# Nanobody replacements against ribosomal protein uL29

The target is large ribosomal subunit protein uL29 from Planctomycetota: MKARELREMSTEQLEALLRETSEALFRLRIQKQTERLASPMEPRMKRRLIARIKTILNERARAEAQKQGA

The starting binder is a nanobody, numbered sequentially along its chain: EVQLQESGGGLVQAGGSLRLSCAASGRTSITEAVGWFRQAPGKEREFVAEIELDGGYTYYADSVKGRFTISRDNAKNTVYLQMNSLKPEDTAVYYCAADDSDTGEYHYWGQGTQVTVSS

Predicted starting complex, target first:
């Protein structure tokens, strides 16, 4: 999912997607212990998605904090 | 490479508590998660708990939820497993592990620390 598509999502939607993606990545780490994982590219894609979501959420949190402190 | 060293294992009475430590050294910037696994004699190694180093999410096996807590000291490259309400079934060698962010798999492993819970 591209950054532009993510920026169109609400903060609540992004937080839900972050939790879901983080849990999916956790499950992939556990699957690799049993050698059942078919594709090594899937964890990398999920990590990239997580990083993009965190960037957007941090930007929104900083913008909100500046409004509160003004 | 990443080196992991567990400590804090030992003998404890049922109902007691122990805190395990996992000290990481080397190129720790290539790890995103640290987990604890355990292996009892004659059984397969099983997942216990995981903490995401950057995001702070934690995950637990159902058998330890509510009794074990994984945490990290931000000032140290150290992850802890607080084990409360220990049962004889928790007797195992406990291993600390860290992922390799490039492969997305638990790749770096410690030598293990023995936990024995007597009835």
């Amino acid at each position: 999912m591209k950054a532009r598509e993510l920026r169109e999502m609400s903060t609540e939607q992004l937080e839900a997607l972050l939790r879901e993606t983080s849990e999916a990545l956790f499950r992939l780490r556990i699957q690799k212990q049993t050698e059942r994982l078919a594709s090594p590219m899937e964890p990398r894609m999920k990590r990239r998605l997580i990083a993009r979501i965190k960037t957007i959420l941090n930007e929104r949190a900083r913008a909100e904090a500046q409004k509160q402190g003004a | 490479e990443v080196q992991l060293q567990e400590s804090g294992g030992g003998l404890v009475q049922a109902g007691g508590s122990l805190r395990l430590s996992c000290a990481a050294s080397g190129r720790t910037s290539i790890t995103e998660a640290v987990g604890w696994f355990r292996q009892a004699p004659g059984k397969e190694r099983e997942f216990v708990a995981e903490i995401e180093l950057d995001g702070g999410y934690t995950y637990y096996a159902d058998s330890v939820k509510g009794r074990f807590t994984i945490s990290r000291d931000n000032a140290k490259n150290t992850v802890y497993l607080q084990m409360n309400s220990l049962k004889p079934e928790d007797t195992a060698v406990y291993y600390c592990a860290a992922d390799d962010s490039d492969t997305g798999e638990y790749h770096y492993w410690g030598q293990g620390t023995q936990v024995t819970v007597s009835s």

Every structure and binding change described here is a computer prediction, not a measurement.

## 1. Position 59

The variant with tryptophan in place of Tyr59, in the binder's CDR2, is predicted to lose affinity. Neither it nor the starting design docks convincingly, so there are no dependable contacts to explain why. The starting design remains the incumbent, the best binder so far.

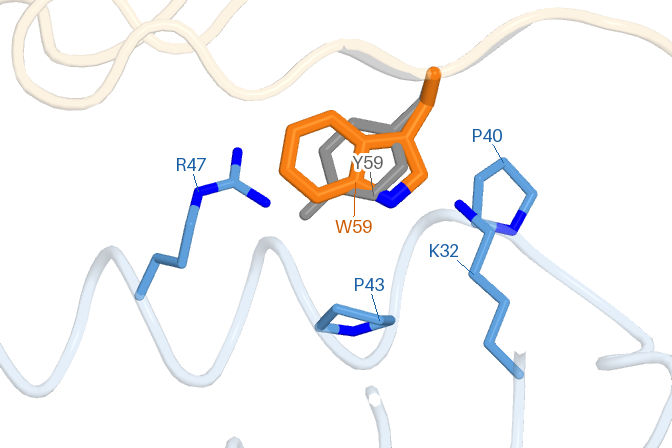
Tryptophan replacing Tyr59 near the target's Pro43 and Arg47, with the old binder overlaid on the new pose (old side chain gray, new orange, target blue). These views use one predicted model apiece and draw its polar contacts as dashes; the description keeps to bonds found in a majority of the models.

## 2. Position 59

With aspartate in place of Tyr59, the binder is a weaker predicted hit than the incumbent. A short acid takes over from an aromatic ring, but the docking is still too uncertain to show what that costs.

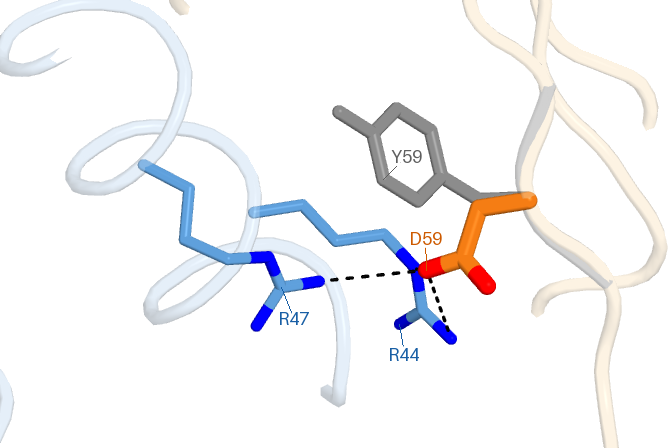
Aspartate replacing Tyr59, overlaid near the target's Arg44 and Arg47.

## 3. Positions 57, 59, 104 and 106

CDR2 takes leucines in place of Tyr57 and Tyr59, while CDR3 takes alanine in place of Gly104 and phenylalanine in place of Tyr106. The predicted consequence for complex formation is a loss. No reliable arrangement emerges, and the four effects cannot be separated.

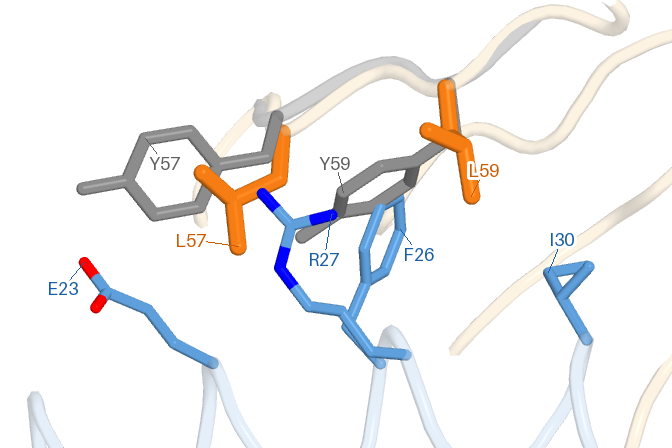
Leucines replacing Tyr57 and Tyr59, overlaid near the target's Glu23, Phe26 and Ile30.

## 4. Position 99

Tyrosine in place of Asp99, in CDR3, sends predicted binding down. It removes a charge and adds bulk, but with the binder's placement unresolved, neither can be tied to the result.

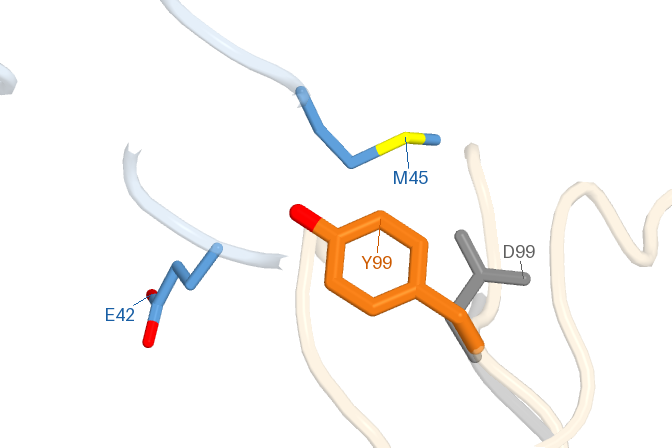
Tyrosine replacing Asp99, overlaid near the target's Glu42 and Met45.

## 5. Position 99

Glutamine in place of Asp99 is a loss for modelled binding. This more modest way of removing the charge also leaves the complex ill defined, with no contacts to interpret.

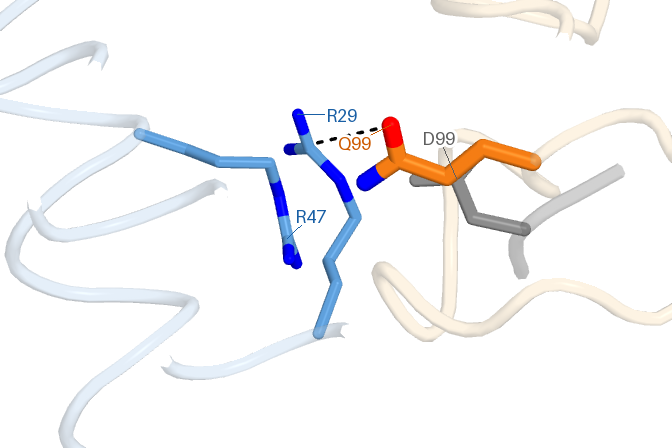
Glutamine replacing Asp99, with the target's Arg29 and Arg47.

## 6. Position 106

The variant with aspartate in place of Tyr106 is expected to lose affinity. An extra acid might seem to suit such an arginine-rich target, but it brings no credible docking. The starting design stays the incumbent.

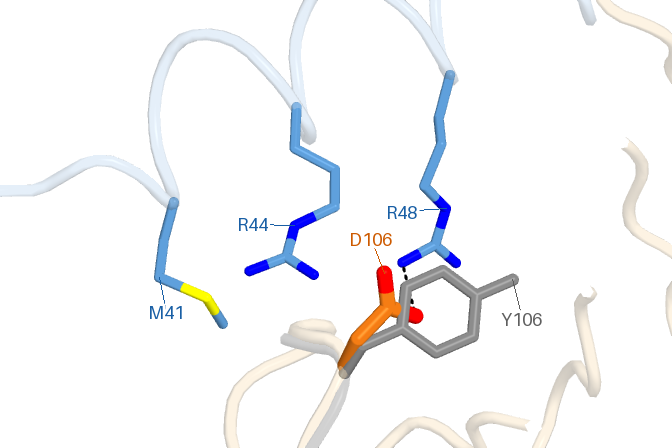
Aspartate replacing Tyr106, overlaid near the target's Met41, Arg44 and Arg48.

## 7. Position 105

With glutamine in place of Glu105, in CDR3, the binder is a stronger predicted hit and becomes the incumbent. A well-defined complex now appears, in which Gln105 only grazes the target's Leu28, Arg29, Gln31 and Gln33.

Such light contact hardly explains the gain. Glutamine keeps glutamate's shape without its charge, so a reasonable inference is that the charge was an obstacle to docking here.

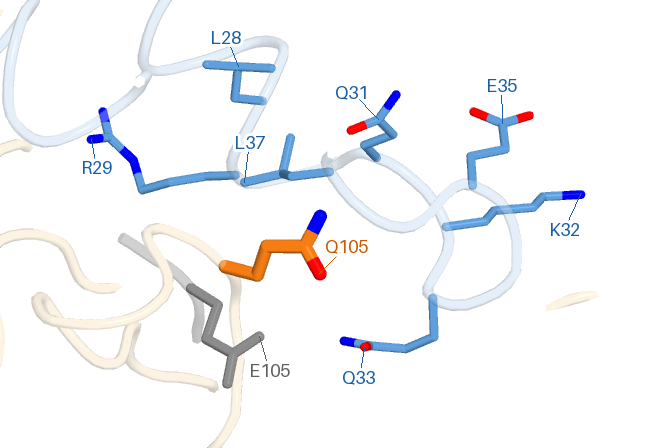
Glutamine replacing Glu105, with the target's Leu28, Arg29, Gln31 and Gln33.

## 8. Position 59

Leucine in place of Tyr59 has a large predicted cost for complex formation. In the incumbent, Tyr59 lies against the target's helical Glu23 and Phe26 and hydrogen-bonds to the backbone of Ser22 and Glu23. Leucine offers neither a flat ring nor a hydroxyl, and the docking becomes unreliable. Hydrophobicity alone does not seem to be enough.

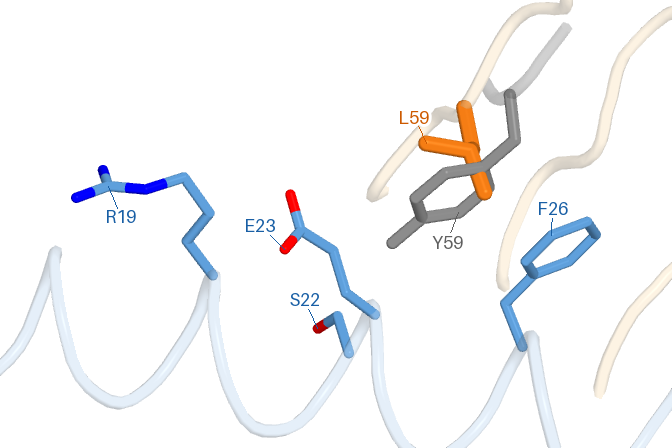
Leucine replacing Tyr59, with the target's Ser22, Glu23 and Phe26.

## 9. Position 106

Alanine in place of Tyr106 sends predicted binding sharply down. The incumbent's ring rests on the target's Arg29 and Ile30, a good match because an aromatic face can cover both an arginine and a branched hydrocarbon. A methyl group probably cannot span that surface, and the variant finds no settled position.

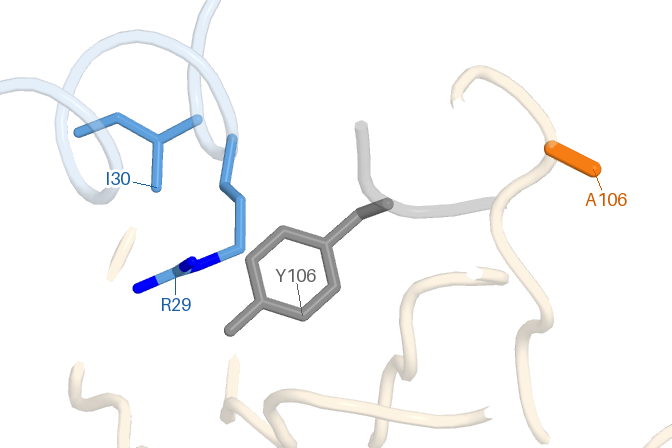
Alanine replacing Tyr106, overlaid on the earlier pose beside the target's Arg29 and Ile30.

## 10. Position 59

Serine in place of Tyr59 is a large loss for modelled binding. It keeps a hydroxyl, but on a side chain probably too short to reach the target's backbone or cover Phe26, and the defined complex disappears. Together with the leucine result, this suggests a need for a large ring.

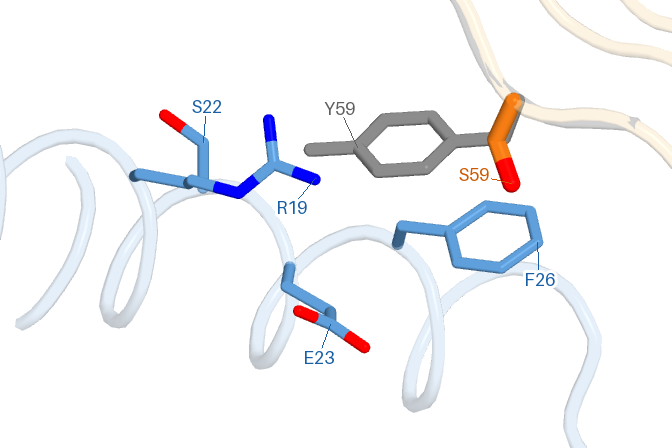
Serine replacing Tyr59, overlaid on the earlier pose beside the target's Ser22, Glu23 and Phe26.

## 11. Position 105

The variant with aspartate in place of Gln105 is predicted to lose much of the incumbent's affinity. Glutamine's light touch on the target around Gln31 gives way to uncertain docking. Both acids have now fared worse than the neutral amide, which points to negative charge as the problem, even with the target's Arg29 nearby.

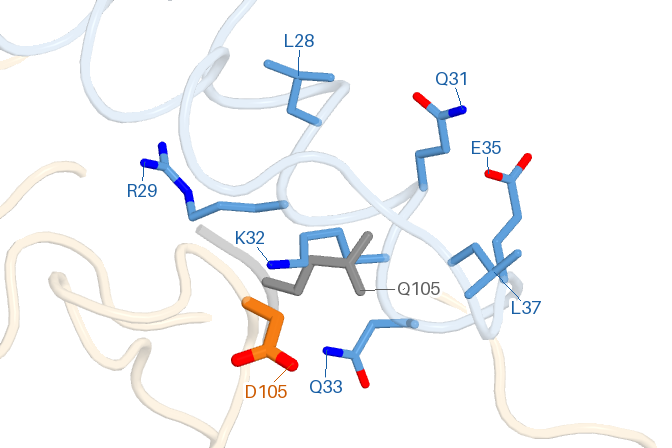
Aspartate replacing Gln105, with the target's Arg29, Gln31 and Gln33.

## 12. Position 99

With glutamate in place of Asp99, the binder is a weaker predicted hit, so the Gln105 design remains the incumbent. Both acids sit against the target's Arg29, and the longer glutamate also forms a salt bridge with Arg47. These contacts do not account for the loss: an added salt bridge need not improve an interface.

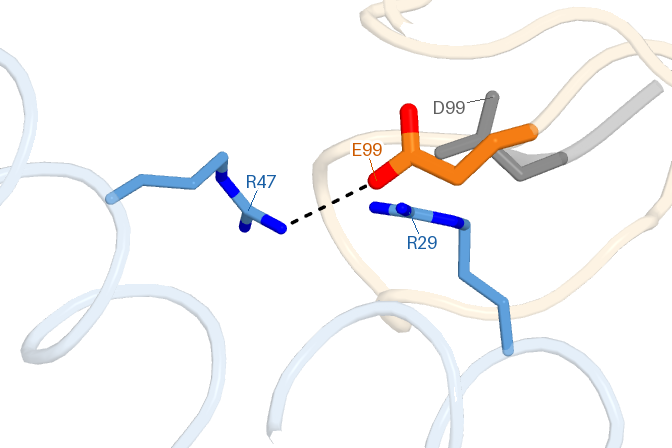
Glutamate replacing Asp99, with the target's Arg29 and Arg47.

## 13. Position 57

The predicted consequence of aspartate in place of Tyr57, in CDR2, is a large loss. Tyrosine lies across the target's Leu18, Arg19 and Ser22, along one side of a helix. Aspartate could in principle pair with the arginine, yet the binder no longer docks with any certainty. Broad coverage seems to matter more here than an opposite charge.

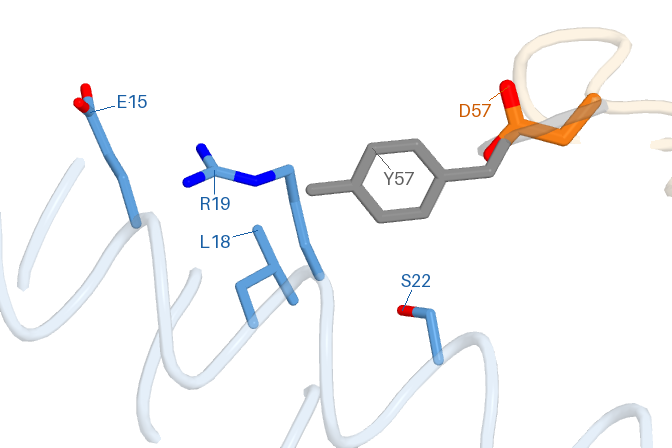
Aspartate replacing Tyr57, with the target's Leu18, Arg19 and Ser22.

## 14. Position 55

Isoleucine in place of Gly55, in CDR2, sends predicted binding up. Glycine makes no consistent contact, whereas isoleucine nestles against the target's Leu18 and Lys54. The gain plausibly comes from covering the leucine and the hydrocarbon stem of the lysine with a nonpolar side chain. The new incumbent carries Ile55 and Gln105.

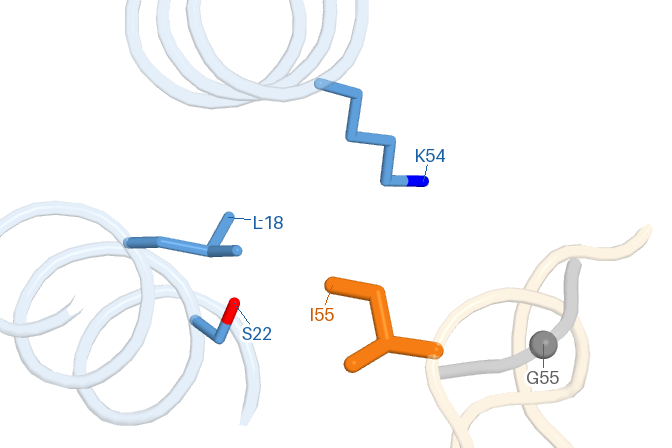
Isoleucine replacing Gly55, with the target's Leu18 and Lys54.

## 15. Position 57

Arginine in place of Tyr57 is a large loss for modelled binding. It still touches the target's Arg19, but gives up tyrosine's contacts with Leu18 and Ser22 and brings two positive charges together. Repulsion may contribute, though aspartate's poor showing suggests that losing the ring is costly with either charge.

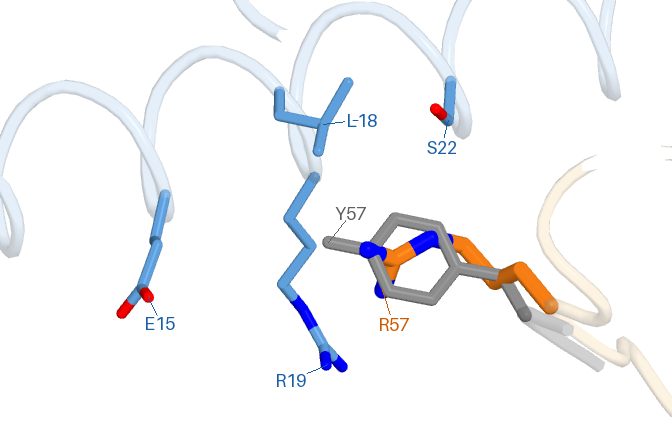
Arginine replacing Tyr57, with the target's Leu18, Arg19 and Ser22.

## 16. Positions 57, 59, 99 and 102

This variant has histidine in place of Tyr57, tryptophan in place of Tyr59, tyrosine in place of Asp99 and threonine in place of Asp102. It is expected to lose a great deal of affinity.

His57 keeps contact with the target's Arg19 and hydrogen-bonds to Ser22, but lets go of Leu18. Trp59 spreads over the target's Arg19, Ser22, Glu23 and Phe26 without tyrosine's backbone hydrogen bond. Tyr99 stays against the target's Arg29, while Thr102 loses aspartate's faint contact with Arg44 and Arg47.

Elsewhere, the binder's Glu32 gains a salt bridge to Arg29, and the backbone of its Ser101 loses a hydrogen bond to Arg47. No single replacement can be blamed, and none is kept.

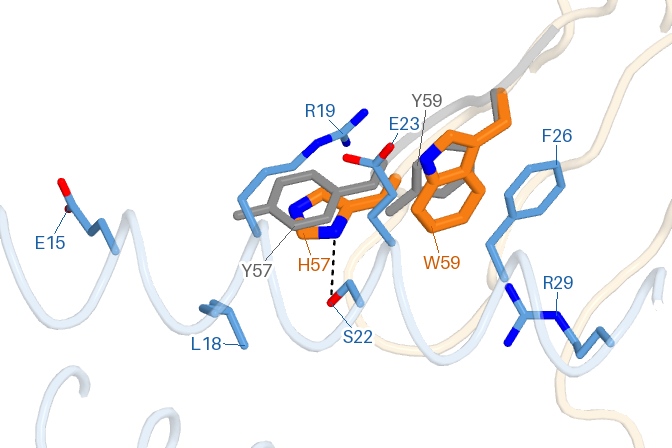
Tryptophan replacing Tyr59 and histidine replacing Tyr57, with the target's Leu18, Arg19, Ser22 and Phe26.

## 17. Positions 59, 99, 101 and 104

With tryptophan in place of Tyr59, asparagine in place of Asp99, leucine in place of Ser101 and threonine in place of Gly104, the binder is a stronger predicted hit. All four pass into the new incumbent.

Trp59 gives up the backbone hydrogen bond but covers the target's Ser22, Glu23 and Phe26, and Asn99 keeps aspartate's contact with Arg29. Leu101 leans on the target's Arg47, where serine made a hydrogen bond through its backbone. Where glycine only brushed the target, Thr104 fits against Leu28, Arg29 and Pro43 and hydrogen-bonds to Arg47, a setting suited to a side chain with both a methyl and a hydroxyl.

The binder's Glu32 also settles against Arg29 in a salt bridge, and its Gln105 hydrogen-bonds to the backbone of the target's Gln31. A closer CDR3 fit may explain the gain, but no replacement earns individual credit. Tryptophan at 59, after all, also appears in two losing variants.

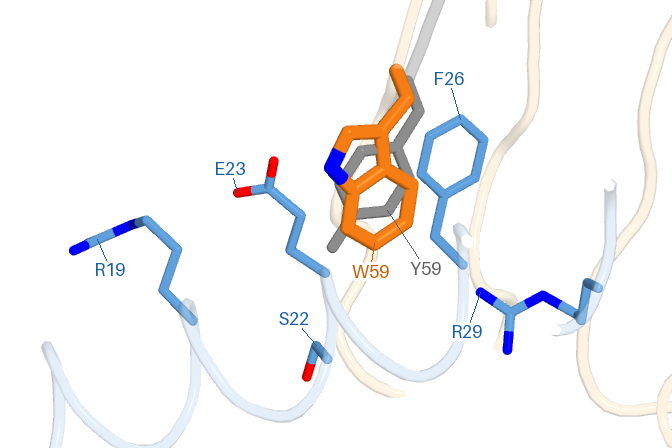
Tryptophan replacing Tyr59, with the target's Ser22, Glu23 and Phe26.

## 18. Positions 57, 59, 104 and 105

The replacements are glycine in place of Tyr57, tyrosine in place of Trp59, glycine in place of Thr104 and glutamate in place of Gln105. Their predicted consequence for complex formation is a large loss, and the binder's placement becomes uncertain again.

The glycines remove the side chains that covered the target's Leu18 and Arg19 and bonded to its Arg47. Glutamate restores an acid where glutamine bonded to the target's Gln31. Tyrosine at 59 has served well before and is the least likely culprit, though the effects cannot be separated.

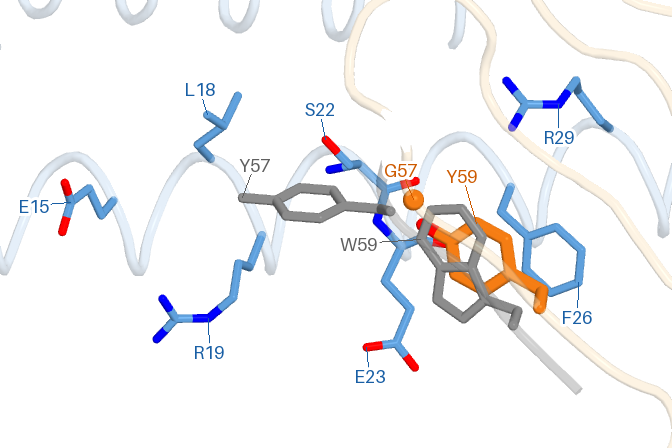
Tyrosine replacing Trp59 and glycine replacing Tyr57, with the target's Leu18, Arg19, Ser22 and Phe26.

## 19. Positions 54, 57, 101 and 106

Threonine in place of Asp54, phenylalanine in place of Tyr57, proline in place of Leu101 and leucine in place of Tyr106 together send predicted binding far below the incumbent's.

Thr54 only skims the target's Lys54, with which aspartate formed a salt bridge. Phe57 preserves tyrosine's contacts. Pro101 trades leucine's packing against the target's Arg47 for a backbone hydrogen bond, and Leu106 holds the target's Arg29 but loses Ile30. The binder's Glu32 shifts its packing from Arg29 to Arg47. The missing salt bridge and reduced cover at 106 are plausible causes, but neither is isolated.

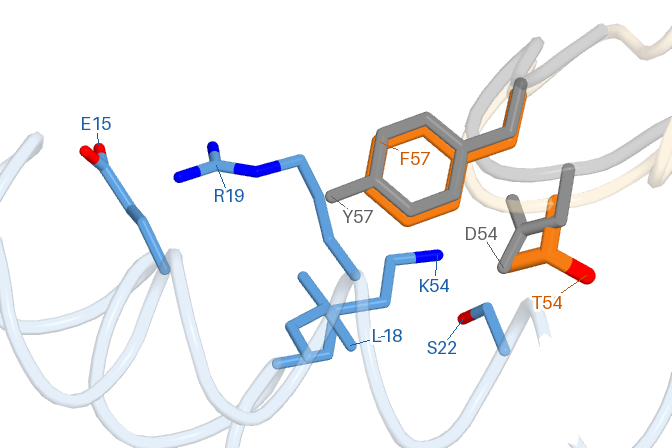
Phenylalanine replacing Tyr57 and threonine replacing Asp54, with the target's Leu18, Arg19, Ser22 and Lys54.

## The best design and what uL29 wants

The best design comes from trial 17 and carries Ile55, Trp59, Asn99, Leu101, Thr104 and Gln105. It has a well-defined modelled interface and is predicted to bind far better than the starting nanobody.

Its sequence is: EVQLQESGGGLVQAGGSLRLSCAASGRTSITEAVGWFRQAPGKEREFVAEIELDIGYTWYADSVKGRFTISRDNAKNTVYLQMNSLKPEDTAVYYCAANDLDTTQYHYWGQGTQVTVSS

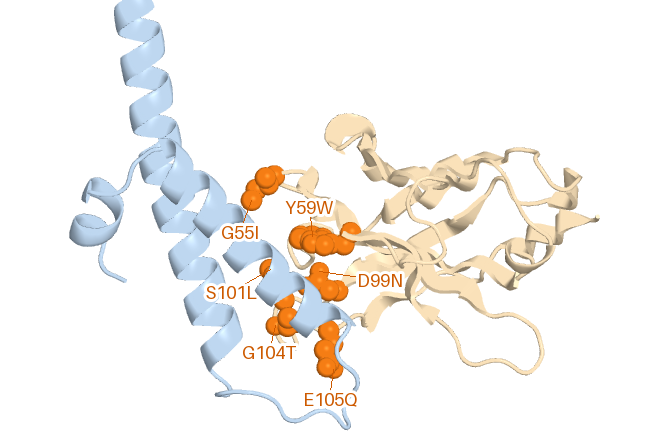
The final complex, with the target pale blue, the binder pale orange and side chains that differ from the start as orange spheres.

The predictions favor large aromatic side chains along the target's helix from Leu18 to Ile30: tyrosine at binder position 57, tyrosine or tryptophan at 59, and tyrosine at 106. The framework's Phe47 adds cover over the target's Phe26 and Ile30, and a hydrophobic side chain at binder position 55 extends the interface to the target's Leu18 and Lys54.

The target's Arg29 is the hub, touched by the binder's Glu32, Ala33, Glu50, Asn99, Thr104 and Tyr106. Leu101 and Thr104 engage the target's Arg47, although their support comes only from a combined change. Acids serve at particular spots: the binder's Glu32 pairs with the target's Arg29 and Arg47, Glu50 with Arg29, Glu44 with Lys32, and Asp54 with Lys54.

Despite the target's positive charge, the predictions favor neutral glutamine at binder position 105. They argue against an acid there, a longer side chain at 99, a charge of either sign at 57, and trading the rings at 57, 59 or 106 for small or aliphatic side chains.